Client: The target is an integrase DNA-binding domain-containing protein from uncultured Oscillibacter sp.

Target sequence: MPDKRKDSKGRTLRNDETQQPDGRYKFRYTYENGERRTVYSWKLVATDKLKDGQRGQESLREKEKRILKDLDGHIKTKRGESYS

Starting nanobody, numbered sequentially along the chain: QVQLVESGGGSVQAGGSLRLSCAASGSTSEIYADGWFRQAPGKEREGVAALFYNFGTTYYANSVKGRFTVSLDNAKNTVYLQMNSLKPEDTALYYCAASVRPITTISNLADWAYWGQGTQVTVSA

Consultant: Every structure, and every gain, loss or tie, is computed rather than measured.

Client: The binder's Phe55, in CDR2, rests against the target's Val39. Should F55Q go into the affinity-maturation round?

Consultant: Yes, it is predicted to boost binding, so this variant becomes the template, the design to build on and beat. Gln55 finds no steady partner, while the binder's Ser29 now meets the target's Leu50. Losing the ring may let the binder settle differently.

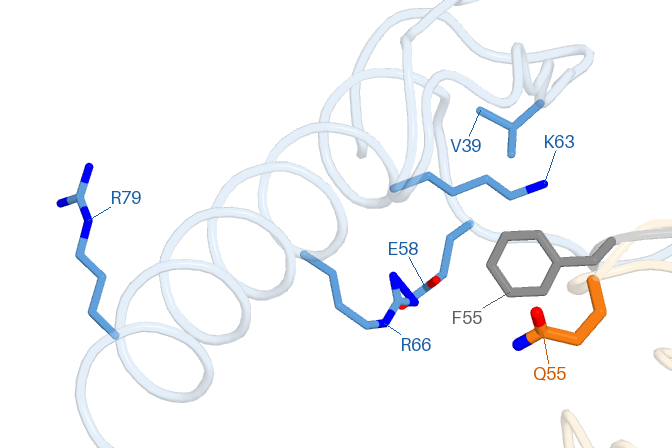
F55Q near the target's Val39, Lys63 and Arg66, with the old side chain gray, the new one orange and target residues blue. Each close-up shows one of several predicted models, with close polar atoms joined by dashes; the description keeps to bonds found in a majority of the models.

Client: Tyr32, in CDR1, lies against the target's Gly56 and Gln57. Say we engineer Y32N into the binder: gain, loss or no real change?

Consultant: A predicted loss, so the template stands. Asn32 hydrogen-bonds to the backbone of Gln57, but here that apparently fails to repay the ring's lost packing.

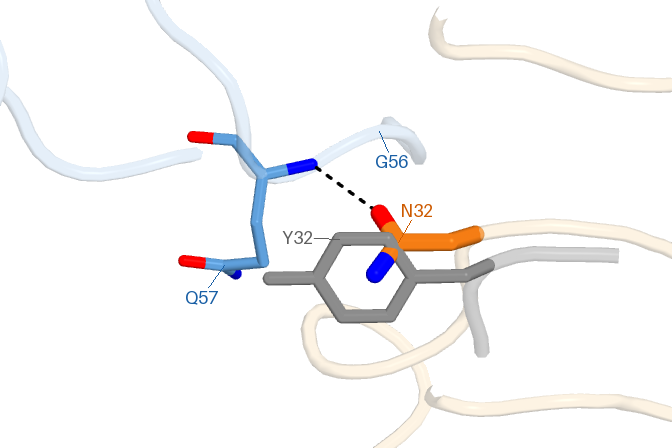
Y32N beside the target's Gly56 and Gln57.

Client: Now S29Q, Y32F and N54R together. Besides touching Leu50, Ser29 pairs backbones with the target's Gly56. Tyr32 covers Gly56 and Gln57, and Asn54 hydrogen-bonds to Glu58 and Lys63. Do these mutations make the binder less effective?

Consultant: Yes, far less in the prediction. Gln29 keeps the old contacts and Phe32 keeps only Gly56. Arg54 loses the hydrogen bonds and brings positive charge near the target's Arg66. Repulsion is plausible, but no mutation is isolated.

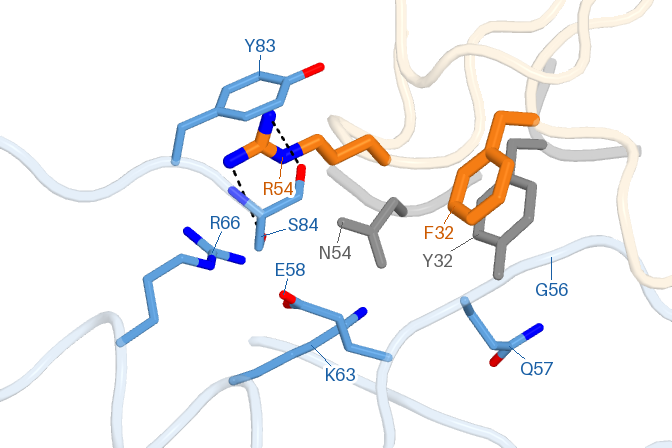
N54R and Y32F with the target's Gly56, Gln57, Glu58, Lys63 and Arg66.

Client: The binder's Ile31 leans on the target's Arg55 and shares a backbone hydrogen bond with its Gly56. Does I31Q hurt or help?

Consultant: It hurts predicted binding. Gln31 keeps both contacts, but the binder's Ser29 loses its bond to Gly56, and its Asn74 leaves the target's Gly53. A branched, nonpolar side chain may brace CDR1 better against the arginine.

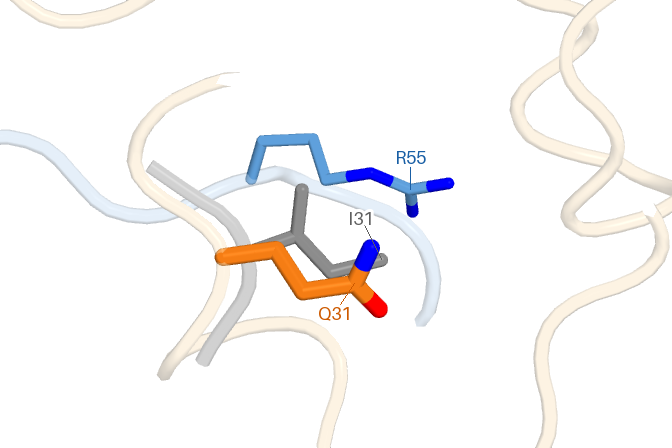
I31Q beside the target's Arg55.

Client: What would you expect from Y32N, G56D and A110S together? Tyr32 sits on the target's Gly56 and Gln57, while the binder's own Gly56, in CDR2, and Ala110, in CDR3, have no steady partners.

Consultant: Expect stronger binding, probably; this becomes the template. Asn32 both packs against Gln57 and bonds to its backbone. Asp56 touches the target's Val39, hydrogen-bonds to the Tyr40 backbone and forms a salt bridge with Lys63. Ser110 stays free.

Nearby, the binder's Tyr53 gains the target's Gly56 and Lys63, and Asn54's backbone switches from Lys63 to Arg66. Bonds from Ser29 to Gly56 and from Asn54 to Glu58's side chain disappear. Since Y32N alone fares worse, Asp56 is the likeliest contributor, though it is never separated from Ser110.

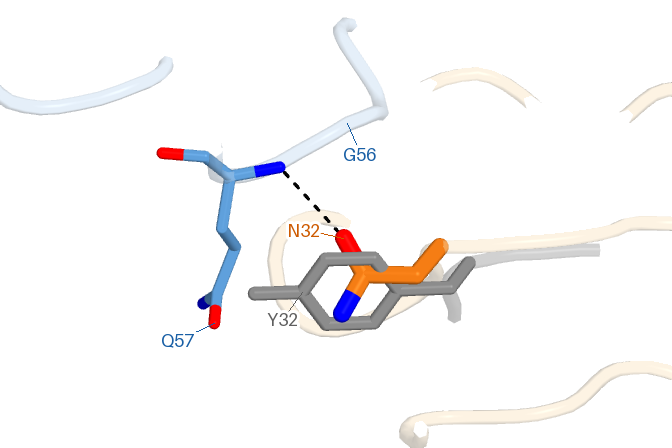
Y32N with the target's Gly56 and Gln57.

Client: The binder's Glu30 only grazes the target's Gln57. Should the E30S variant bind worse than the template?

Consultant: No, it is predicted to bind about the same, and the template stays. Ser30 is just as peripheral, suggesting that the negative charge matters little here.

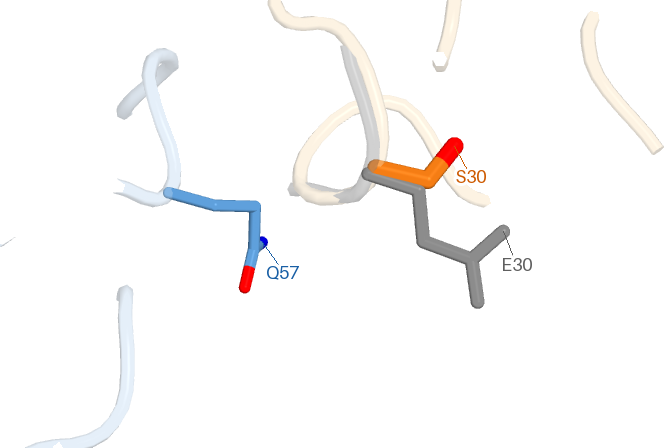
E30S near the target's Gln57.

Client: In this template, Gln55 hydrogen-bonds to the target's Arg66. Should Q55E go into affinity maturation?

Consultant: No, it seems to undermine predicted binding badly. Glu55 makes a salt bridge with Arg66, but the binder's Asn54 loses its bond to the Glu58 backbone. The target's nearby Asp70 might also repel the new charge.

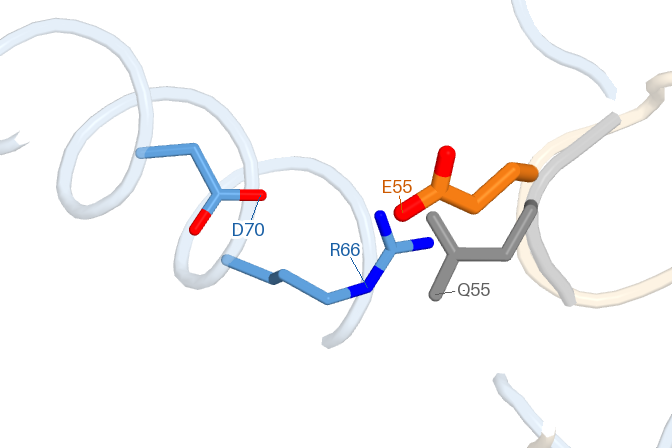
Q55E with the target's Arg66 and Asp70.

Client: The binder's Thr58, in CDR2, has no lasting target contact. With T58S, is there a gain, a loss or no real change?

Consultant: No real change is predicted, so we keep the template. Ser58 is also unengaged, and the missing methyl group seems unimportant.

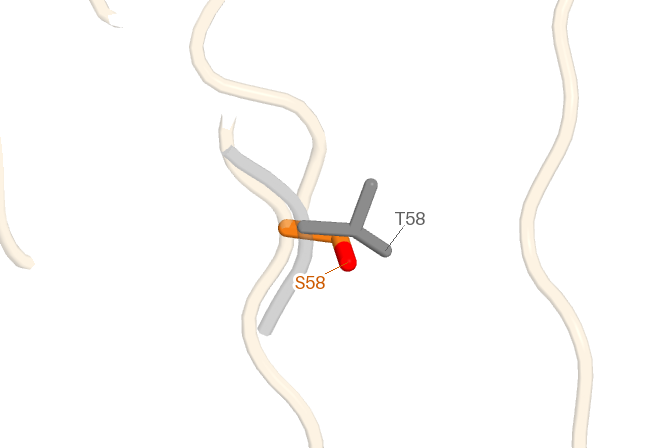
T58S, with no target residue close enough to draw.

Client: Arg101, in CDR3, has no steady partner either. Does R101K make the binder less effective?

Consultant: No, it is modelled as about equally effective and isn't carried forward. Lys101 preserves the charge and likewise stays off the target.

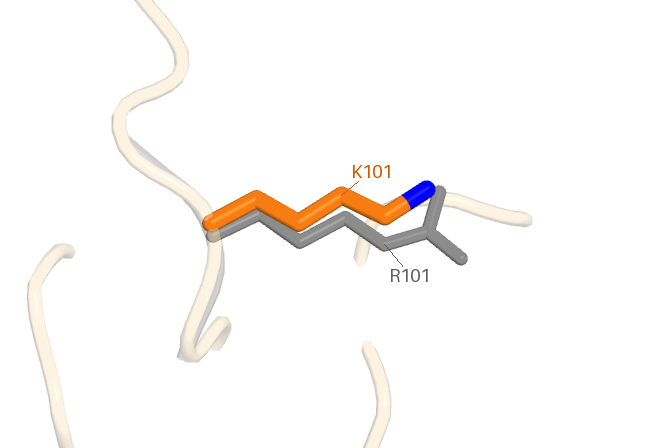
R101K, with no target residue in range.

Client: Consider S29T, I31V and D34S in CDR1. Ser29 touches the target's Leu50, Ile31 holds Arg55 and Gly56, and Asp34 packs against Arg55 and forms a salt bridge with it. Does the set hurt or help?

Consultant: It hurts greatly, by the prediction. Thr29 keeps Leu50 and adds a backbone bond to Gln57, and Val31 keeps its contacts, but Ser34 scarcely reaches Arg55. The binder's Tyr53 and Asn74 also lose contacts. The missing salt bridge is a natural suspect, although the mutations arrive together.

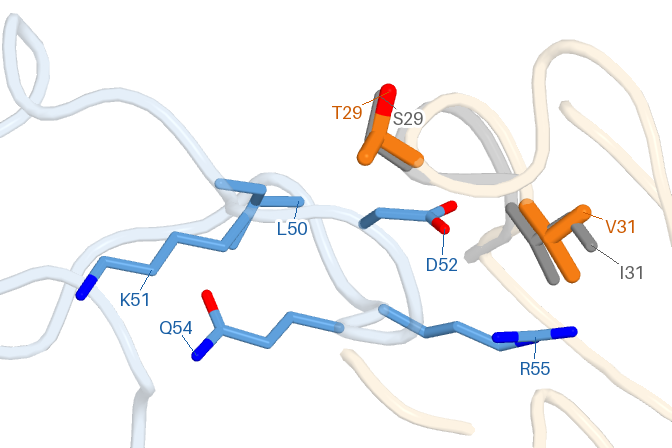
S29T and I31V near the target's Leu50, Gln54 and Arg55.

Client: What would you expect from T28K, S29F and D34W? The binder's Thr28 brushes the target's Gly53, Gln54 and Arg55, Ser29 meets Leu50, and Asp34 pairs with Arg55.

Consultant: Expect much weaker binding. The prediction gives no reliable binding arrangement, so new contacts can't be read. Added bulk and the loss of arginine's acidic partner could both contribute.

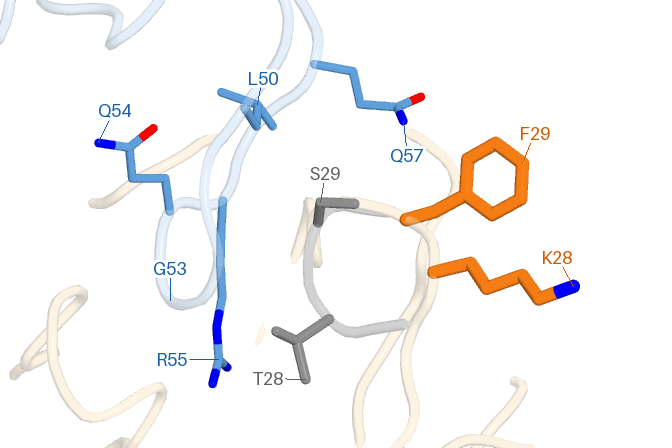
S29F and T28K laid onto the template's pose, near the target's Leu50, Gly53, Gln54 and Arg55.

Client: The binder's Tyr53 covers the target's Arg55 and Gly56, and its backbone bonds to Lys63. Should the Y53N variant bind worse than the template?

Consultant: Yes, far worse in the prediction. Asn53 hardly reaches Arg55, the binder's Asn32 lets go of Gln57, and Asn54 loses its bond to the Glu58 backbone. New contacts from Ser29 and Asp56 don't compensate. The broad ring probably supports both the arginine and the neighbouring hydrogen bonds.

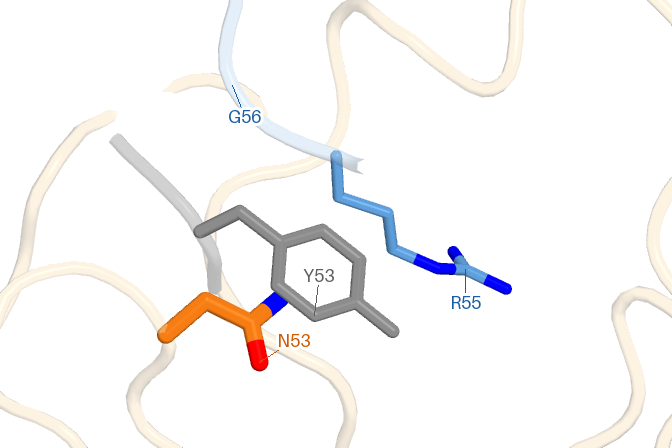
Y53N beside the target's Arg55 and Gly56.

Client: Should T28D, S29Q and N32L go into affinity maturation together? Thr28 skims the target's Gly53 to Arg55, Ser29 touches Leu50, and Asn32 holds Gln57.

Consultant: No, they are predicted to weaken binding sharply. Asp28 and Gln29 have no steady contacts, and Leu32 lies on the target's Gly56, with no bond to Gln57. The binder's Glu30 picks up Lys43 and Leu50, while Tyr53 and Asn54 lose contacts. CDR1 seems to shift, but no single mutation can be blamed.

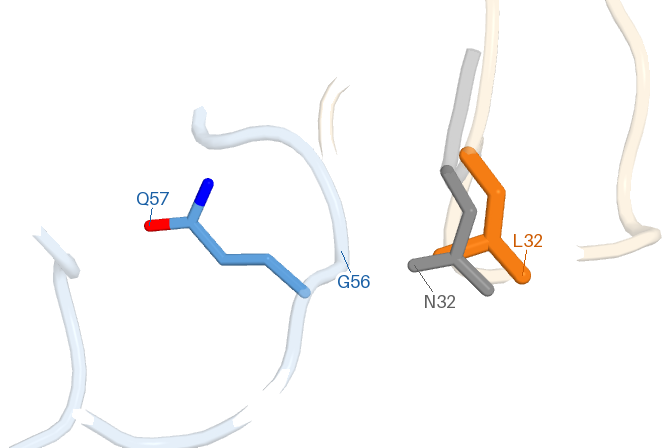
N32L with the target's Gly56 and Gln57.

Client: Take N32H alone, replacing the asparagine that packs and hydrogen-bonds at the target's Gln57. Gain, loss or no real change?

Consultant: A large predicted loss. His32 packs and bonds at the target's Gly56 instead, and the binder's Tyr53 loses its contact there. Ser29 and Asn54 each regain a hydrogen bond, to no avail. In this template, a ring at 32 may compete with Tyr53 for space.

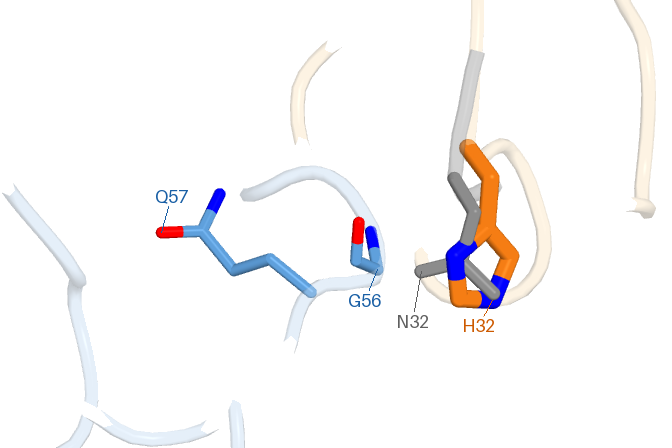
N32H beside the target's Gly56 and Gln57.

Client: Thr28 makes only glancing contact with the target's Gly53, Gln54 and Arg55. Does T28I make the binder less effective?

Consultant: Yes, much less, as modelled. Ile28 does pack against Gly53 and Arg55, and Ser29 regains its backbone bond, but Asn32 loses the target's Gln57 and Tyr53 loses its Gly56. Tighter packing at the edge may pull the centre out of place.

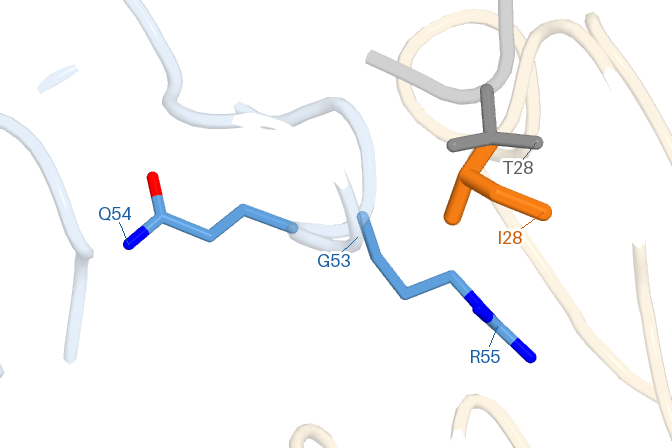
T28I with the target's Gly53, Gln54 and Arg55.

Client: Do T28H, E30Q and N54L hurt or help? Thr28 and Glu30 only brush the target, while Asn54 packs against its Glu58 and hydrogen-bonds to that residue's backbone and to Arg66.

Consultant: They hurt predicted binding severely, and no trustworthy pose emerges. Leucine lacks asparagine's hydrogen-bonding amide and histidine adds bulk at 28, but their effects can't be separated.

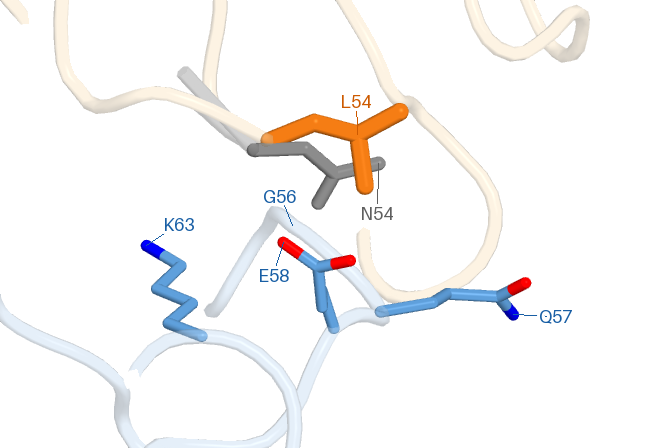
N54L laid onto the template's pose, near the target's Gly56, Gln57, Glu58 and Lys63.

Client: The binder's Asp34 is salt-bridged to the target's Arg55 and packed against it. What would you expect from D34E?

Consultant: Expect far weaker binding. Glu34 keeps both interactions and Asn54 gains a bond to Lys63, yet the binder's Tyr53 loses the target's Gly56, and its Asp56 loses Val39. The extra carbon probably changes the spacing, so charge alone seems insufficient.

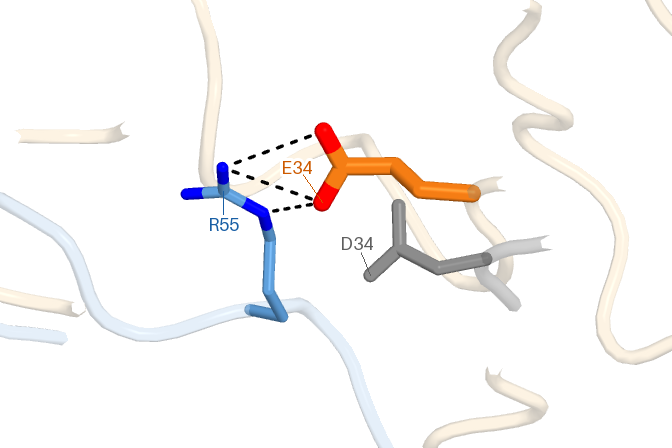
D34E beside the target's Arg55.

Client: Ser29 sits against the target's Leu50. Should the variant with S29F alone bind worse than the template?

Consultant: Yes, it is predicted to be far worse, with no dependable pose. A ring beside leucine sounds attractive, but there may be no room. This mutation could be enough to account for the earlier result with T28K and D34W.

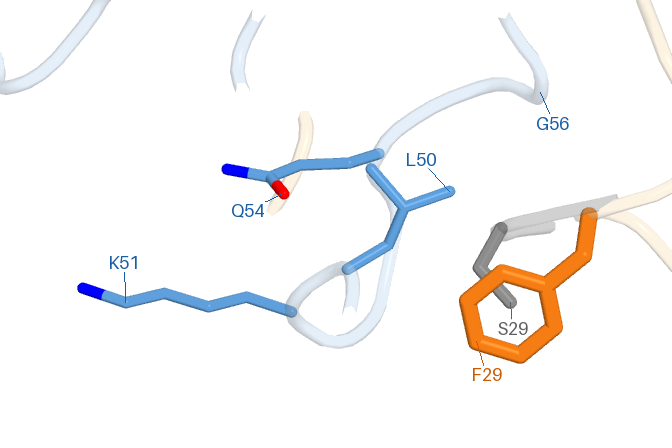
S29F near the target's Leu50, Lys51, Gln54 and Gly56.

Client: Ile103, in CDR3, has no steady contact with the target. Should I103A go into affinity maturation?

Consultant: Yes, it is predicted to boost binding and becomes the template. Ala103 makes no steady contact either, so the contacts don't explain the gain.

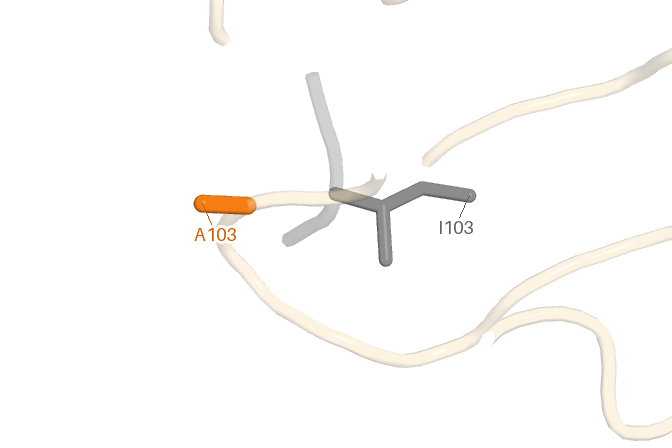
I103A, with no target residue near enough to draw.

Client: Which design comes out best overall?

Consultant: That last one, carrying Y32N, F55Q, G56D, I103A and A110S. It is predicted to bind far better than the starting nanobody, with a confidently modelled interface.

Final sequence: QVQLVESGGGSVQAGGSLRLSCAASGSTSEINADGWFRQAPGKEREGVAALFYNQDTTYYANSVKGRFTVSLDNAKNTVYLQMNSLKPEDTALYYCAASVRPATTISNLSDWAYWGQGTQVTVSA

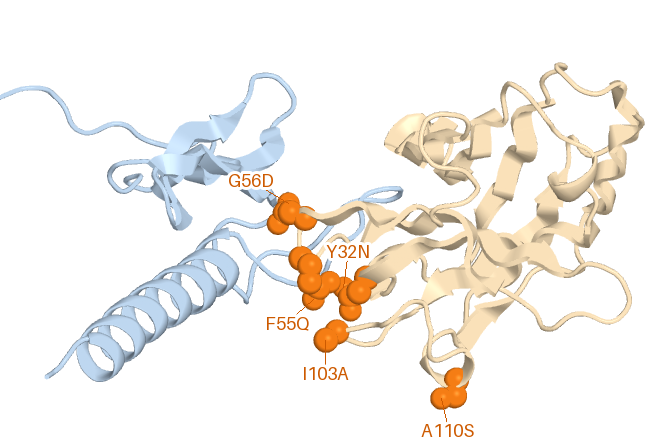
The final complex, target pale blue and binder pale orange, with side chains that differ from the start as orange spheres.

Client: So what does this target want from a binder?

Consultant: The predictions favor gripping its loop from Gly53 to Glu58 with CDR1, CDR2 and framework residues. The target's Arg55 is the centrepiece. It is best met by a short acid at binder position 34, an aromatic ring at 53 and a branched nonpolar side chain at 31, with the framework's Leu72 and Asn77 alongside and Asn74 on Gly53.

They also favor asparagines at binder positions 32 and 54, bonding to the backbone of the target's Gln57 and Glu58. Asn32 is favored only in the company of Ser110 and Asp56, the acid that reaches the target's Val39, Tyr40 and Lys63. Neutral glutamine suits binder position 55, and small polar residues suit 28 and 29. Positions 30, 58 and 101 tolerate the swaps tried, and alanine is preferred at 103 for unclear reasons.

Avoid bulk at binder positions 28 and 29, histidine at 32, glutamate at 34 or 55, losing the ring at 53, and probably positive charge at 54. In these predictions, an added salt bridge or packing contact doesn't pay when it costs the hold on that central loop.